# Replacements in a minibinder against an RNA-binding S4 domain-containing protein

The target was an RNA-binding S4 domain-containing protein from Actinomycetota, possibly represented here by a single domain. Its site consisted mostly of loops and helical segments, with charged, polar and hydrophobic residues.

Target sequence: MRLDAALVKRGLAESRSHAARMIDERNITVGGVIAEKTSRMVAPEEPIEVLVKRRFVSRGGEKLEHALDGFGISVENRSVLDAGVSTGGFTDCVLQRGARRVFAVDVGRNQLHEHMKSDSRVDWRDGVNVRDLVAEDCPYPCSLVVADLSFISLTKVLDAFFASVRAEPGFETPGMVLLVKPQFEAGRIEVSRGKGVITDPGIHKEACDTVRDVALQLGGSVMGVIESPIKGAEGNTEFLMYVECPARSVSCES

Starting 84-residue minibinder: MERFKFILKITDKSGKEYIEELESLEETIKFLEKKLKDIEEISIFIKDKETGELKYLADGGSYNLDLEDFKEFVEEFVKEYLKQ

Structure prediction before any mutation:
């Protein structure tokens, strides 16, 4: 069997295209030797090892990385609120980029990856509904909120995010990076009529504009919107929005 | 919500893919209460038992959803669907 097909059959790759990328990146060994060709023949009993180092505890980290690079956002020595942390992909991303500390909250219980729980820079709390967040819930001022939420419109949580975020030394303009998912922002008629993925650029724009309008109403400035490098499981396009928030003098934390 | 059946296409954190079919929103919520922490990605489809029509409802790569938010989302979807 060809190596690329064997990787798929053994459940080591999602597709032959995925397998080809893994091989091109020299992440596959056969019998302990790096395999360089997709067409390498592999016997059923020949050991295949995947040398892929997951860059993040979940693929969500790649979405945030794209935004940090695309918007030029520094997290070095920064305190970050990860609202809806899940297994910790966003948390992992900011930690690898030198974040000082992360406050990670999740409504679910015991979902955060053990590696993230054991990192001394991570303060985590389950059973927290992000709708109810205020700054007083945070163990320290967090100047950046990052959020990747499902099944809820960002418009229902943005007021909590604005209420939670605070300037800190070195980061006088607080901000947030939000994953905009059109399927959770678009009208329910558009979702109910689709056979699957929302592909209409007009609907994508409307979804982003809906979130933008609420961010503006709350006093934020939308610094940009870029397409996520990773689509949802059924191929839905997602977007990353960077919002800057005014420094809040009433919440003198300094 | 007895009219609607749910089909969940799940990728768990180990990379295993499987399909769950649930006969009501209540069953779907109970399933998610138990399994959400183990799910890496989920695609949710809703089926109208009266017409046989299958519709994509949503997908996500998240286990962070408040189940009340999910319930509200489905109820709004159904409300709009039935107006057609």
């Amino acid at each position: 069997m060809r190596l690329d097909a064997a990787l798929v059959k053994r459940g080591l790759a999602e597709s032959r295209s995925h397998a080809a990328r893994m091989i091109d990146e020299r992440n596959i060994t056969v019998g302990g030797v790096i395999a360089e060709k997709t067409s390498r023949m592999v016997a059923p009993e020949e050991p295949i090892e995947v040398l892929v180092k997951r860059r993040f505890v979940s693929r969500g980290g790649e979405k945030l990385e794209h935004a940090l690079d695309g918007f030029g956002i520094s997290v070095e020595n920064r305190s970050v609120l990860d609202a809806g942390v899940s297994t910790g992909g966003f948390t992992d991303c900011v930690l690898q980029r030198g974040a000082r500390r992360v406050f990670a909250v999740d409504v679910g219980r015991n979902q955060l990856h053990e590696h993230m729980k054991s990192d001394s820079r991570v303060d985590w709390r389950d059973g927290v509904n992000v709708r109810d967040l205020v700054a007083e819930d945070c163990p320290y001022p967090c100047s950046l909120v990052v959020a990747d939420l499902s099944f809820i419109s960002l418009t229902k949580v943005l007021d909590a995010f604005f209420a939670s975020v605070r300037a800190e030394p070195g980061f006088e303009t607080p901000g947030m990076v939000l994953l905009v998912k059109p399927q959770f922002e678009a009208g329910r008629i558009e979702v109910s009529r689709g056979k699957g993925v929302i592909t209409d650029p007009g609907i994508h724009k409307e979804a982003c504009d809906t979130v933008r309008d609420v961010a503006l109403q709350l006093g934020g400035s939308v610094m940009g919107v870029i397409e996520s490098p990773i689509k949802g499981a059924e191929g839905n396009t997602e977007f990353l929005m960077y919002v800057e928030c005014p420094a809040r003098s009433v919440s003198c934390e300094s | 919500m007895e009219r609607f059946k749910f089909i969940l296409k799940i990728t768990d954190k180990s990379g295993k893919e499987y399909i769950e079919e649930l006969e009501s929103l209540e069953e779907t919520i109970k399933f998610l209460e138990k399994k959400l922490k183990d799910i890496e990605e989920i695609s949710i489809f809703i089926k109208d038992k009266e017409t046989g029509e299958l519709k994509y409802l949503a997908d996500g790569g998240s286990y962070n959803l408040d189940l009340e938010d999910f319930k509200e989302f489905v109820e709004e979807f159904v409300k709009e669907y039935l107006k057609q």

All structures and binding outcomes described here were predicted by computation, and none was measured in an assay. Each variant was made from the best design so far, called the parent, and compared with it. Residues belong to the binder unless marked as the target's.

## Variant 1: D59F

With D59F, the predicted association with the target seemed to deteriorate. Neither this fourth-strand variant nor the starting design could be placed reliably on the target, so no contacts explained the result.

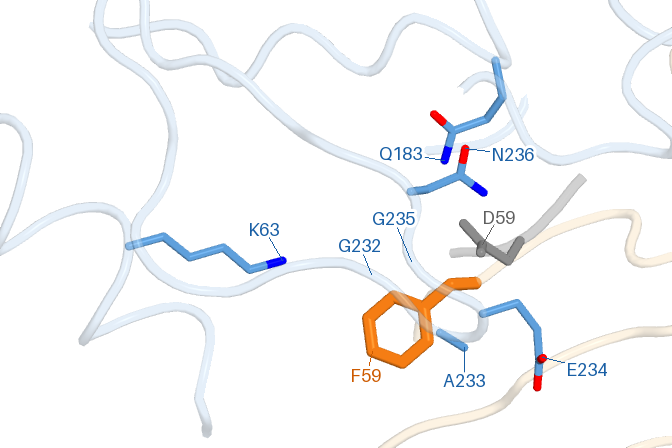
D59F near target Q183, A233 and E234, with the old side chain gray, the new one orange and target residues blue. Here and below, any dashes link polar atoms that lie close in one sampled model; the text counts only contacts that most of the models share.

## Variant 2: K37E, K55I and S62G

In the modelled complex, the variant with K37E, K55I and S62G bound more favorably than the starting design and became the parent. It adopted a defined pose in which I55, on the fourth strand, rested against target S192. E37 in the first helix only grazed target R109 and Q111, and loop residue G62 made no lasting contact. Removing two lysines may have suited a site rich in basic residues, but no single replacement could be credited.

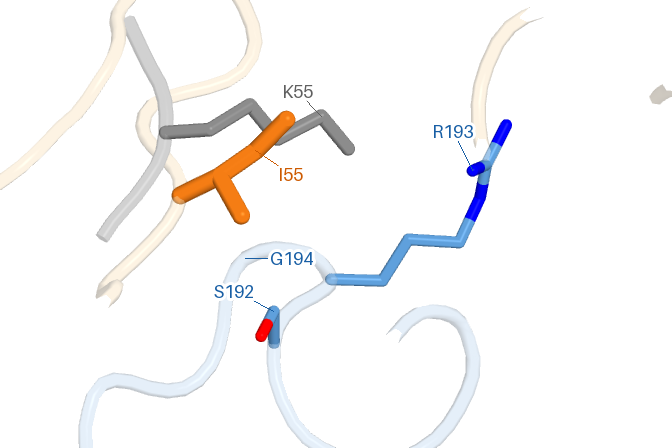
K55I beside target S192, R193 and G194.

## Variant 3: F73Y

For binding, F73Y was predicted to be neutral, and it was not retained. Both rings, projecting from the second helix, packed against target F151, F184 and R188. Tyrosine added a hydrogen bond to the backbone of target Q183, but contacts elsewhere were both gained and lost, with no net advantage.

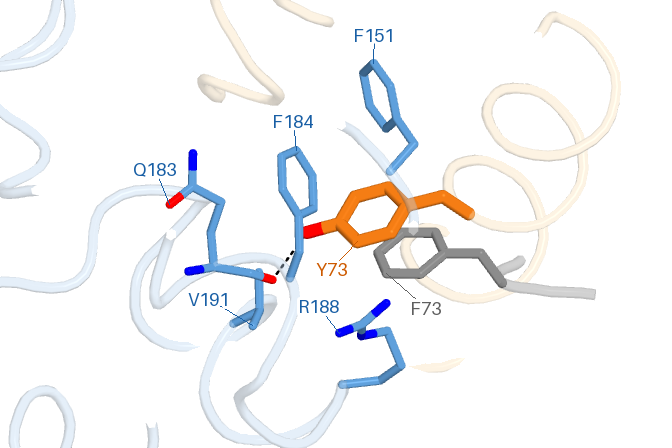
F73Y among target F151, Q183, F184 and R188.

## Variant 4: E41D, D59M and E76D

Carrying E41D, D59M and E76D, the design was expected to be a weaker binder than the parent. In the parent, third-strand E41 had no stable partner, D59 hydrogen-bonded to the backbone of target A233, and second-helix E76 formed salt bridges with target K156 and R188. The variant had no reliable pose. Losing the carboxylate at 59 or shortening the one at 76 could each have contributed.

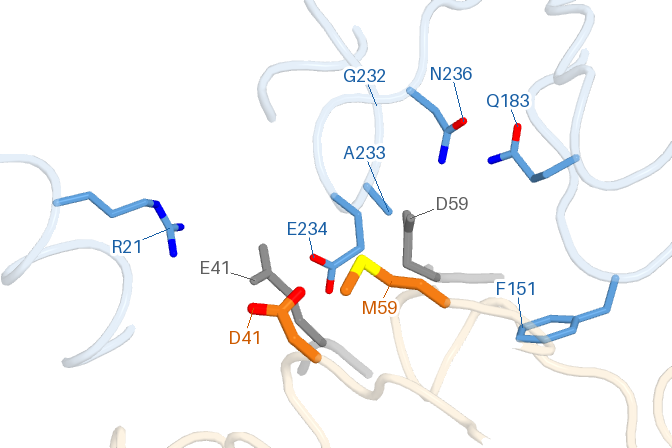
D59M and E41D with target R21, Q183, A233 and E234.

## Variant 5: D59F

Against the current parent, D59F was computed to bind more weakly. Aspartate had packed against target A233 and E234, whereas the variant could not be positioned with confidence. A phenyl ring is bulkier and cannot reproduce the carboxylate's hydrogen bonding, which plausibly made it a poor match for this loop.

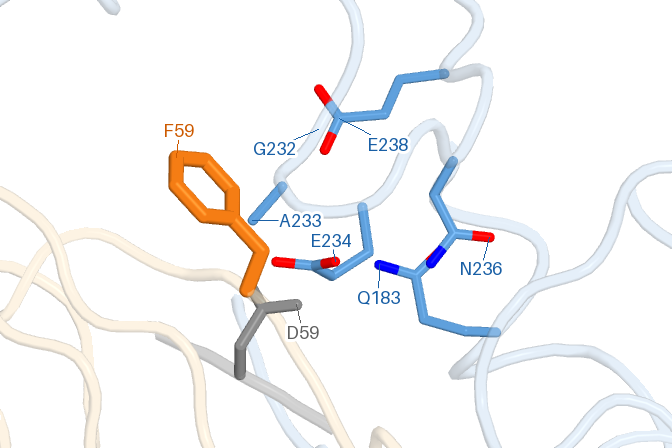
D59F near target A233, E234, N236 and E238.

## Variant 6: F73H

With F73H, the modelled association appeared to weaken, and the pose became uncertain. Histidine is smaller and more polar than phenylalanine or tyrosine, and probably covered target F151 and F184 less well.

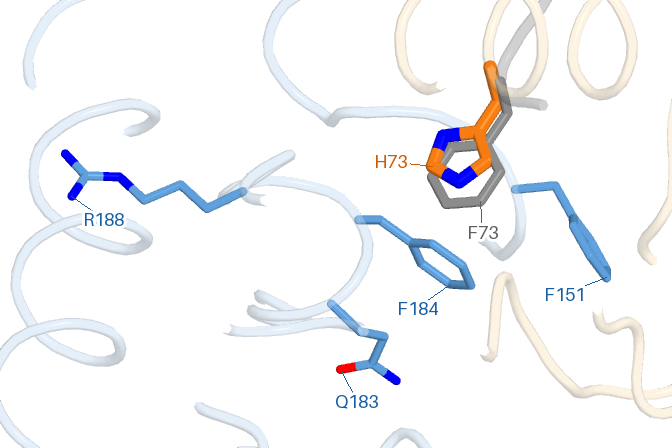
F73H with target F151, F184 and R188.

## Variant 7: G15E, I44K and E76D

In simulations, the variant with G15E, I44K and E76D bound far less favorably than the parent and had no well-defined pose. Previously, second-strand G15 had brushed target R16, third-strand I44 had packed against target F151, and E76 had paired with target K156 and R188. A charged lysine beside the aromatic ring was a plausible liability, although its effect was not isolated.

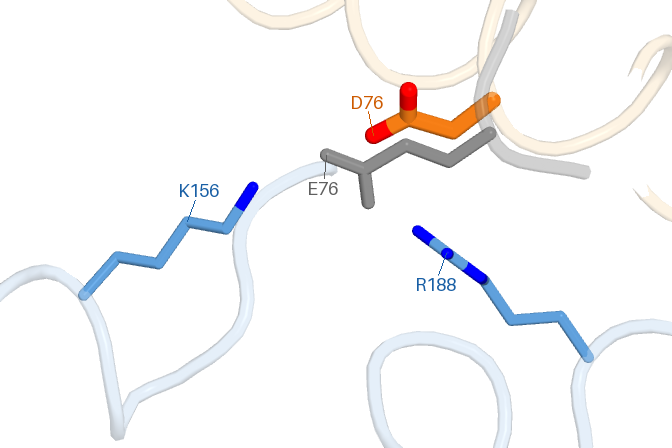
E76D with target K156 and R188.

## Variant 8: I55Q

I55Q was neutral for predicted binding, and the parent was kept. Glutamine exchanged packing against target S192 for a hydrogen bond to its backbone, suggesting that this position tolerated a polar side chain. Among other shifts, K13 gained a hydrogen bond to target N110, while E72 lost its salt bridge with target R131.

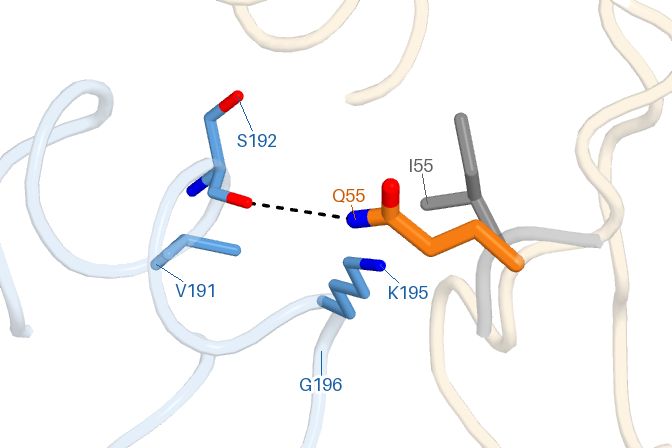
I55Q near target S192 and K195, with the old binder laid onto the new pose.

## Variant 9: D59H

Carrying D59H, the binder was predicted to be weaker than the parent, and its placement was unresolved. Histidine, like phenylalanine and methionine, is larger than aspartate and lacks its negative charge. Either difference could have disturbed the fit against target A233.

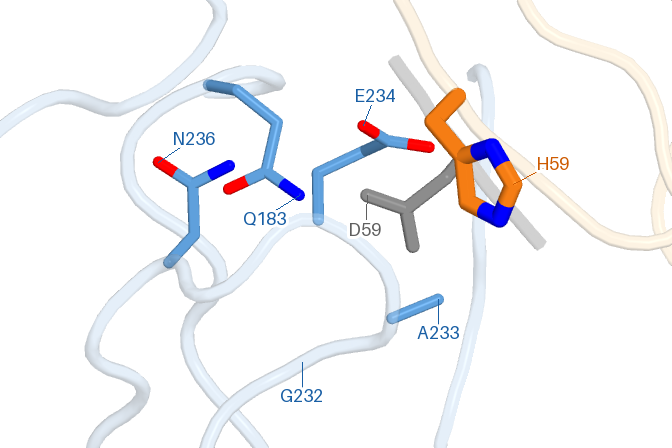
D59H beside target G232, A233 and E234.

## Variant 10: A58G

Compared with the parent, A58G gave much stronger predicted binding and was carried forward. Alanine on the fourth strand had packed against target F151 and F184, which glycine touched only lightly. Its neighbors gained backbone hydrogen bonds, Y56 with target K195 and D59 with target S150, although Y56 lost a bond to target N236. Removing the methyl group may have let the strand settle more closely onto the target.

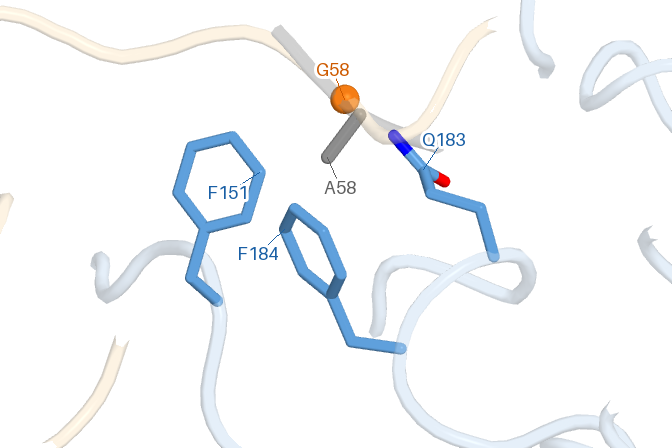
A58G facing target F151, Q183 and F184.

## Variant 11: G58K, L65W and F73D

With G58K, L65W and F73D, the computed association seemed to deteriorate sharply, leaving no dependable pose. All three original residues, including L65 in a loop, had bordered target F151. Two new charges and a bulky tryptophan were probably incompatible with this hydrophobic patch, though their effects could not be separated.

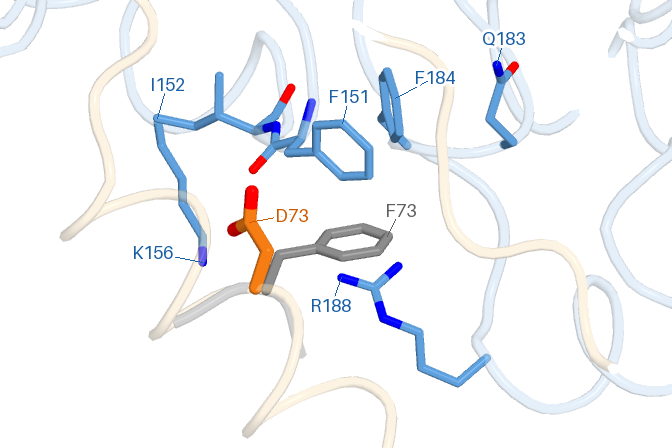
F73D near target F151, F184 and R188, with the variant laid onto the earlier design's pose.

## Variant 12: I55L

The modelled I55L variant bound more favorably than the parent and replaced it. Isoleucine had contacted target S192 and K195, whereas leucine contacted target S192 and R193. E53 gained a salt bridge with target R193, and the backbone pairing of Y56 moved from target K195 to S192. Leucine's different branching may have allowed this shift, which apparently outweighed two hydrogen bonds lost at N64.

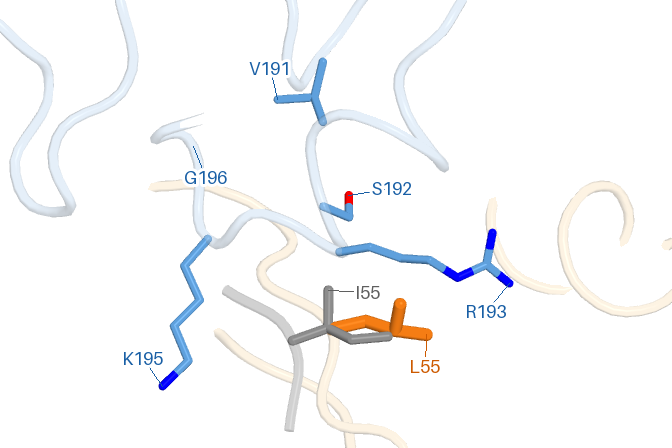
I55L beside target S192, R193 and K195.

## Variant 13: N64D

As far as predicted binding went, N64D was neutral and was not adopted. This loop asparagine had packed against target S86 and hydrogen-bonded to the backbone of target D148. Aspartate only skimmed target S86, D106, V107 and S150, suggesting that the original contacts contributed little.

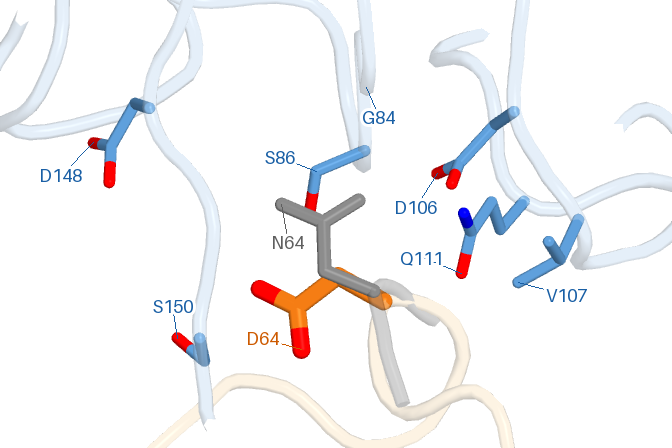
N64D among target S86, D106, D148 and S150.

## Variant 14: L57K

Carrying L57K, the design was expected to be a far weaker binder than the parent. Leucine on the fourth strand had lightly touched target F151, Q183 and F184. Lysine instead packed against target V197 and paired backbones with target K195, while E53 lost target R193 and L55 lost target S192. A charge near the aromatic patch may have displaced the strand.

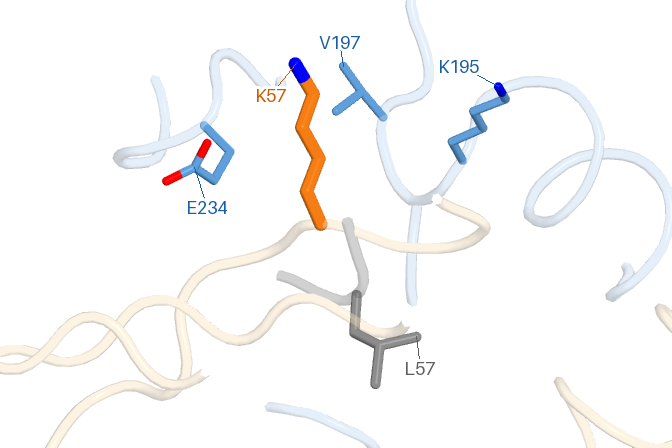
L57K with target K195, V197 and E234, with the old binder laid onto the new pose.

## Variant 15: F77M

Relative to the parent, F77M was computed to bind more weakly. In the second helix, methionine kept the ring's contacts with target R188 and I189 but not S192, and E80 lost its salt bridge with target R188. The flexible chain probably covered this target helix less effectively.

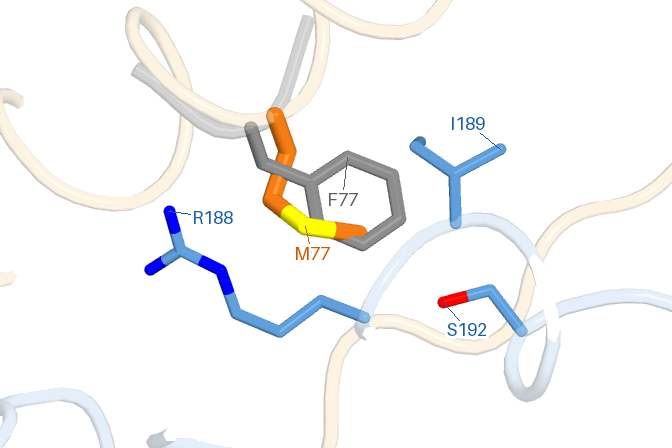
F77M against target R188, I189 and S192.

## Variant 16: E80F

With E80F, the predicted association appeared to decline. The second-helix glutamate had formed a salt bridge with target R188 and packed against target I189, whereas phenylalanine made only glancing contact with target G187 and I189. Y56 and Y63 also lost packing. The ring seemingly offered too little to replace the charge pair.

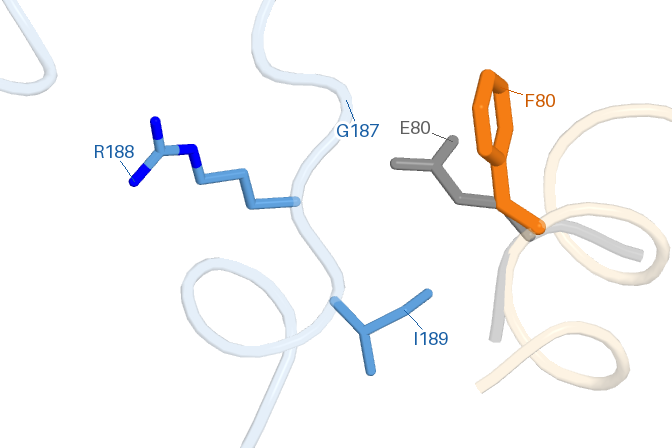
E80F near target G187, R188 and I189.

## The final design and the target's preferences

Variant 12 was the best design overall and was predicted to bind far better than the start. It carried K37E, K55L, A58G and S62G.

Final sequence: MERFKFILKITDKSGKEYIEELESLEETIKFLEKKLEDIEEISIFIKDKETGELLYLGDGGGYNLDLEDFKEFVEEFVKEYLKQ

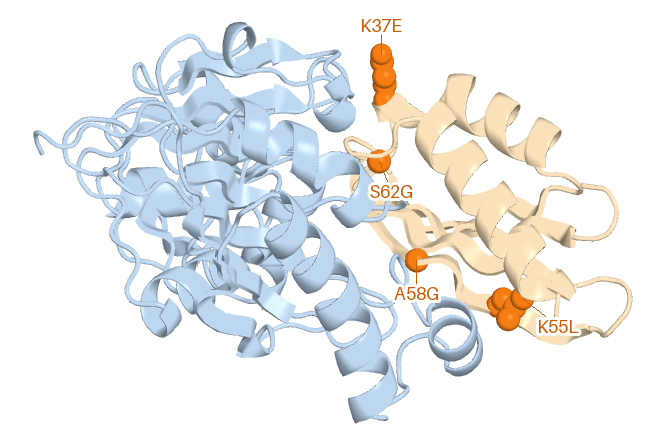
The final complex, with the target pale blue, the binder pale orange and side chains differing from the start as orange spheres.

The predictions favored a hydrophobic center, with I44, L65, F70 and F73 covering target F151, and phenylalanine or tyrosine at 73 also reaching target F184. On the fourth strand they favored glycine at 58, aspartate at 59 and leucine at 55 and 57. F77 lay against the target helix bearing R188 and I189. Around this center, acidic E53, D69, E72, E76 and E80 paired with the target's basic R131, K156, R188 and R193, although only E80 was replaced on its own.

The predictions disfavored charges beside the aromatic patch, larger side chains at 59, histidine at 73, methionine at 77 and an aromatic ring in place of the acid at 80.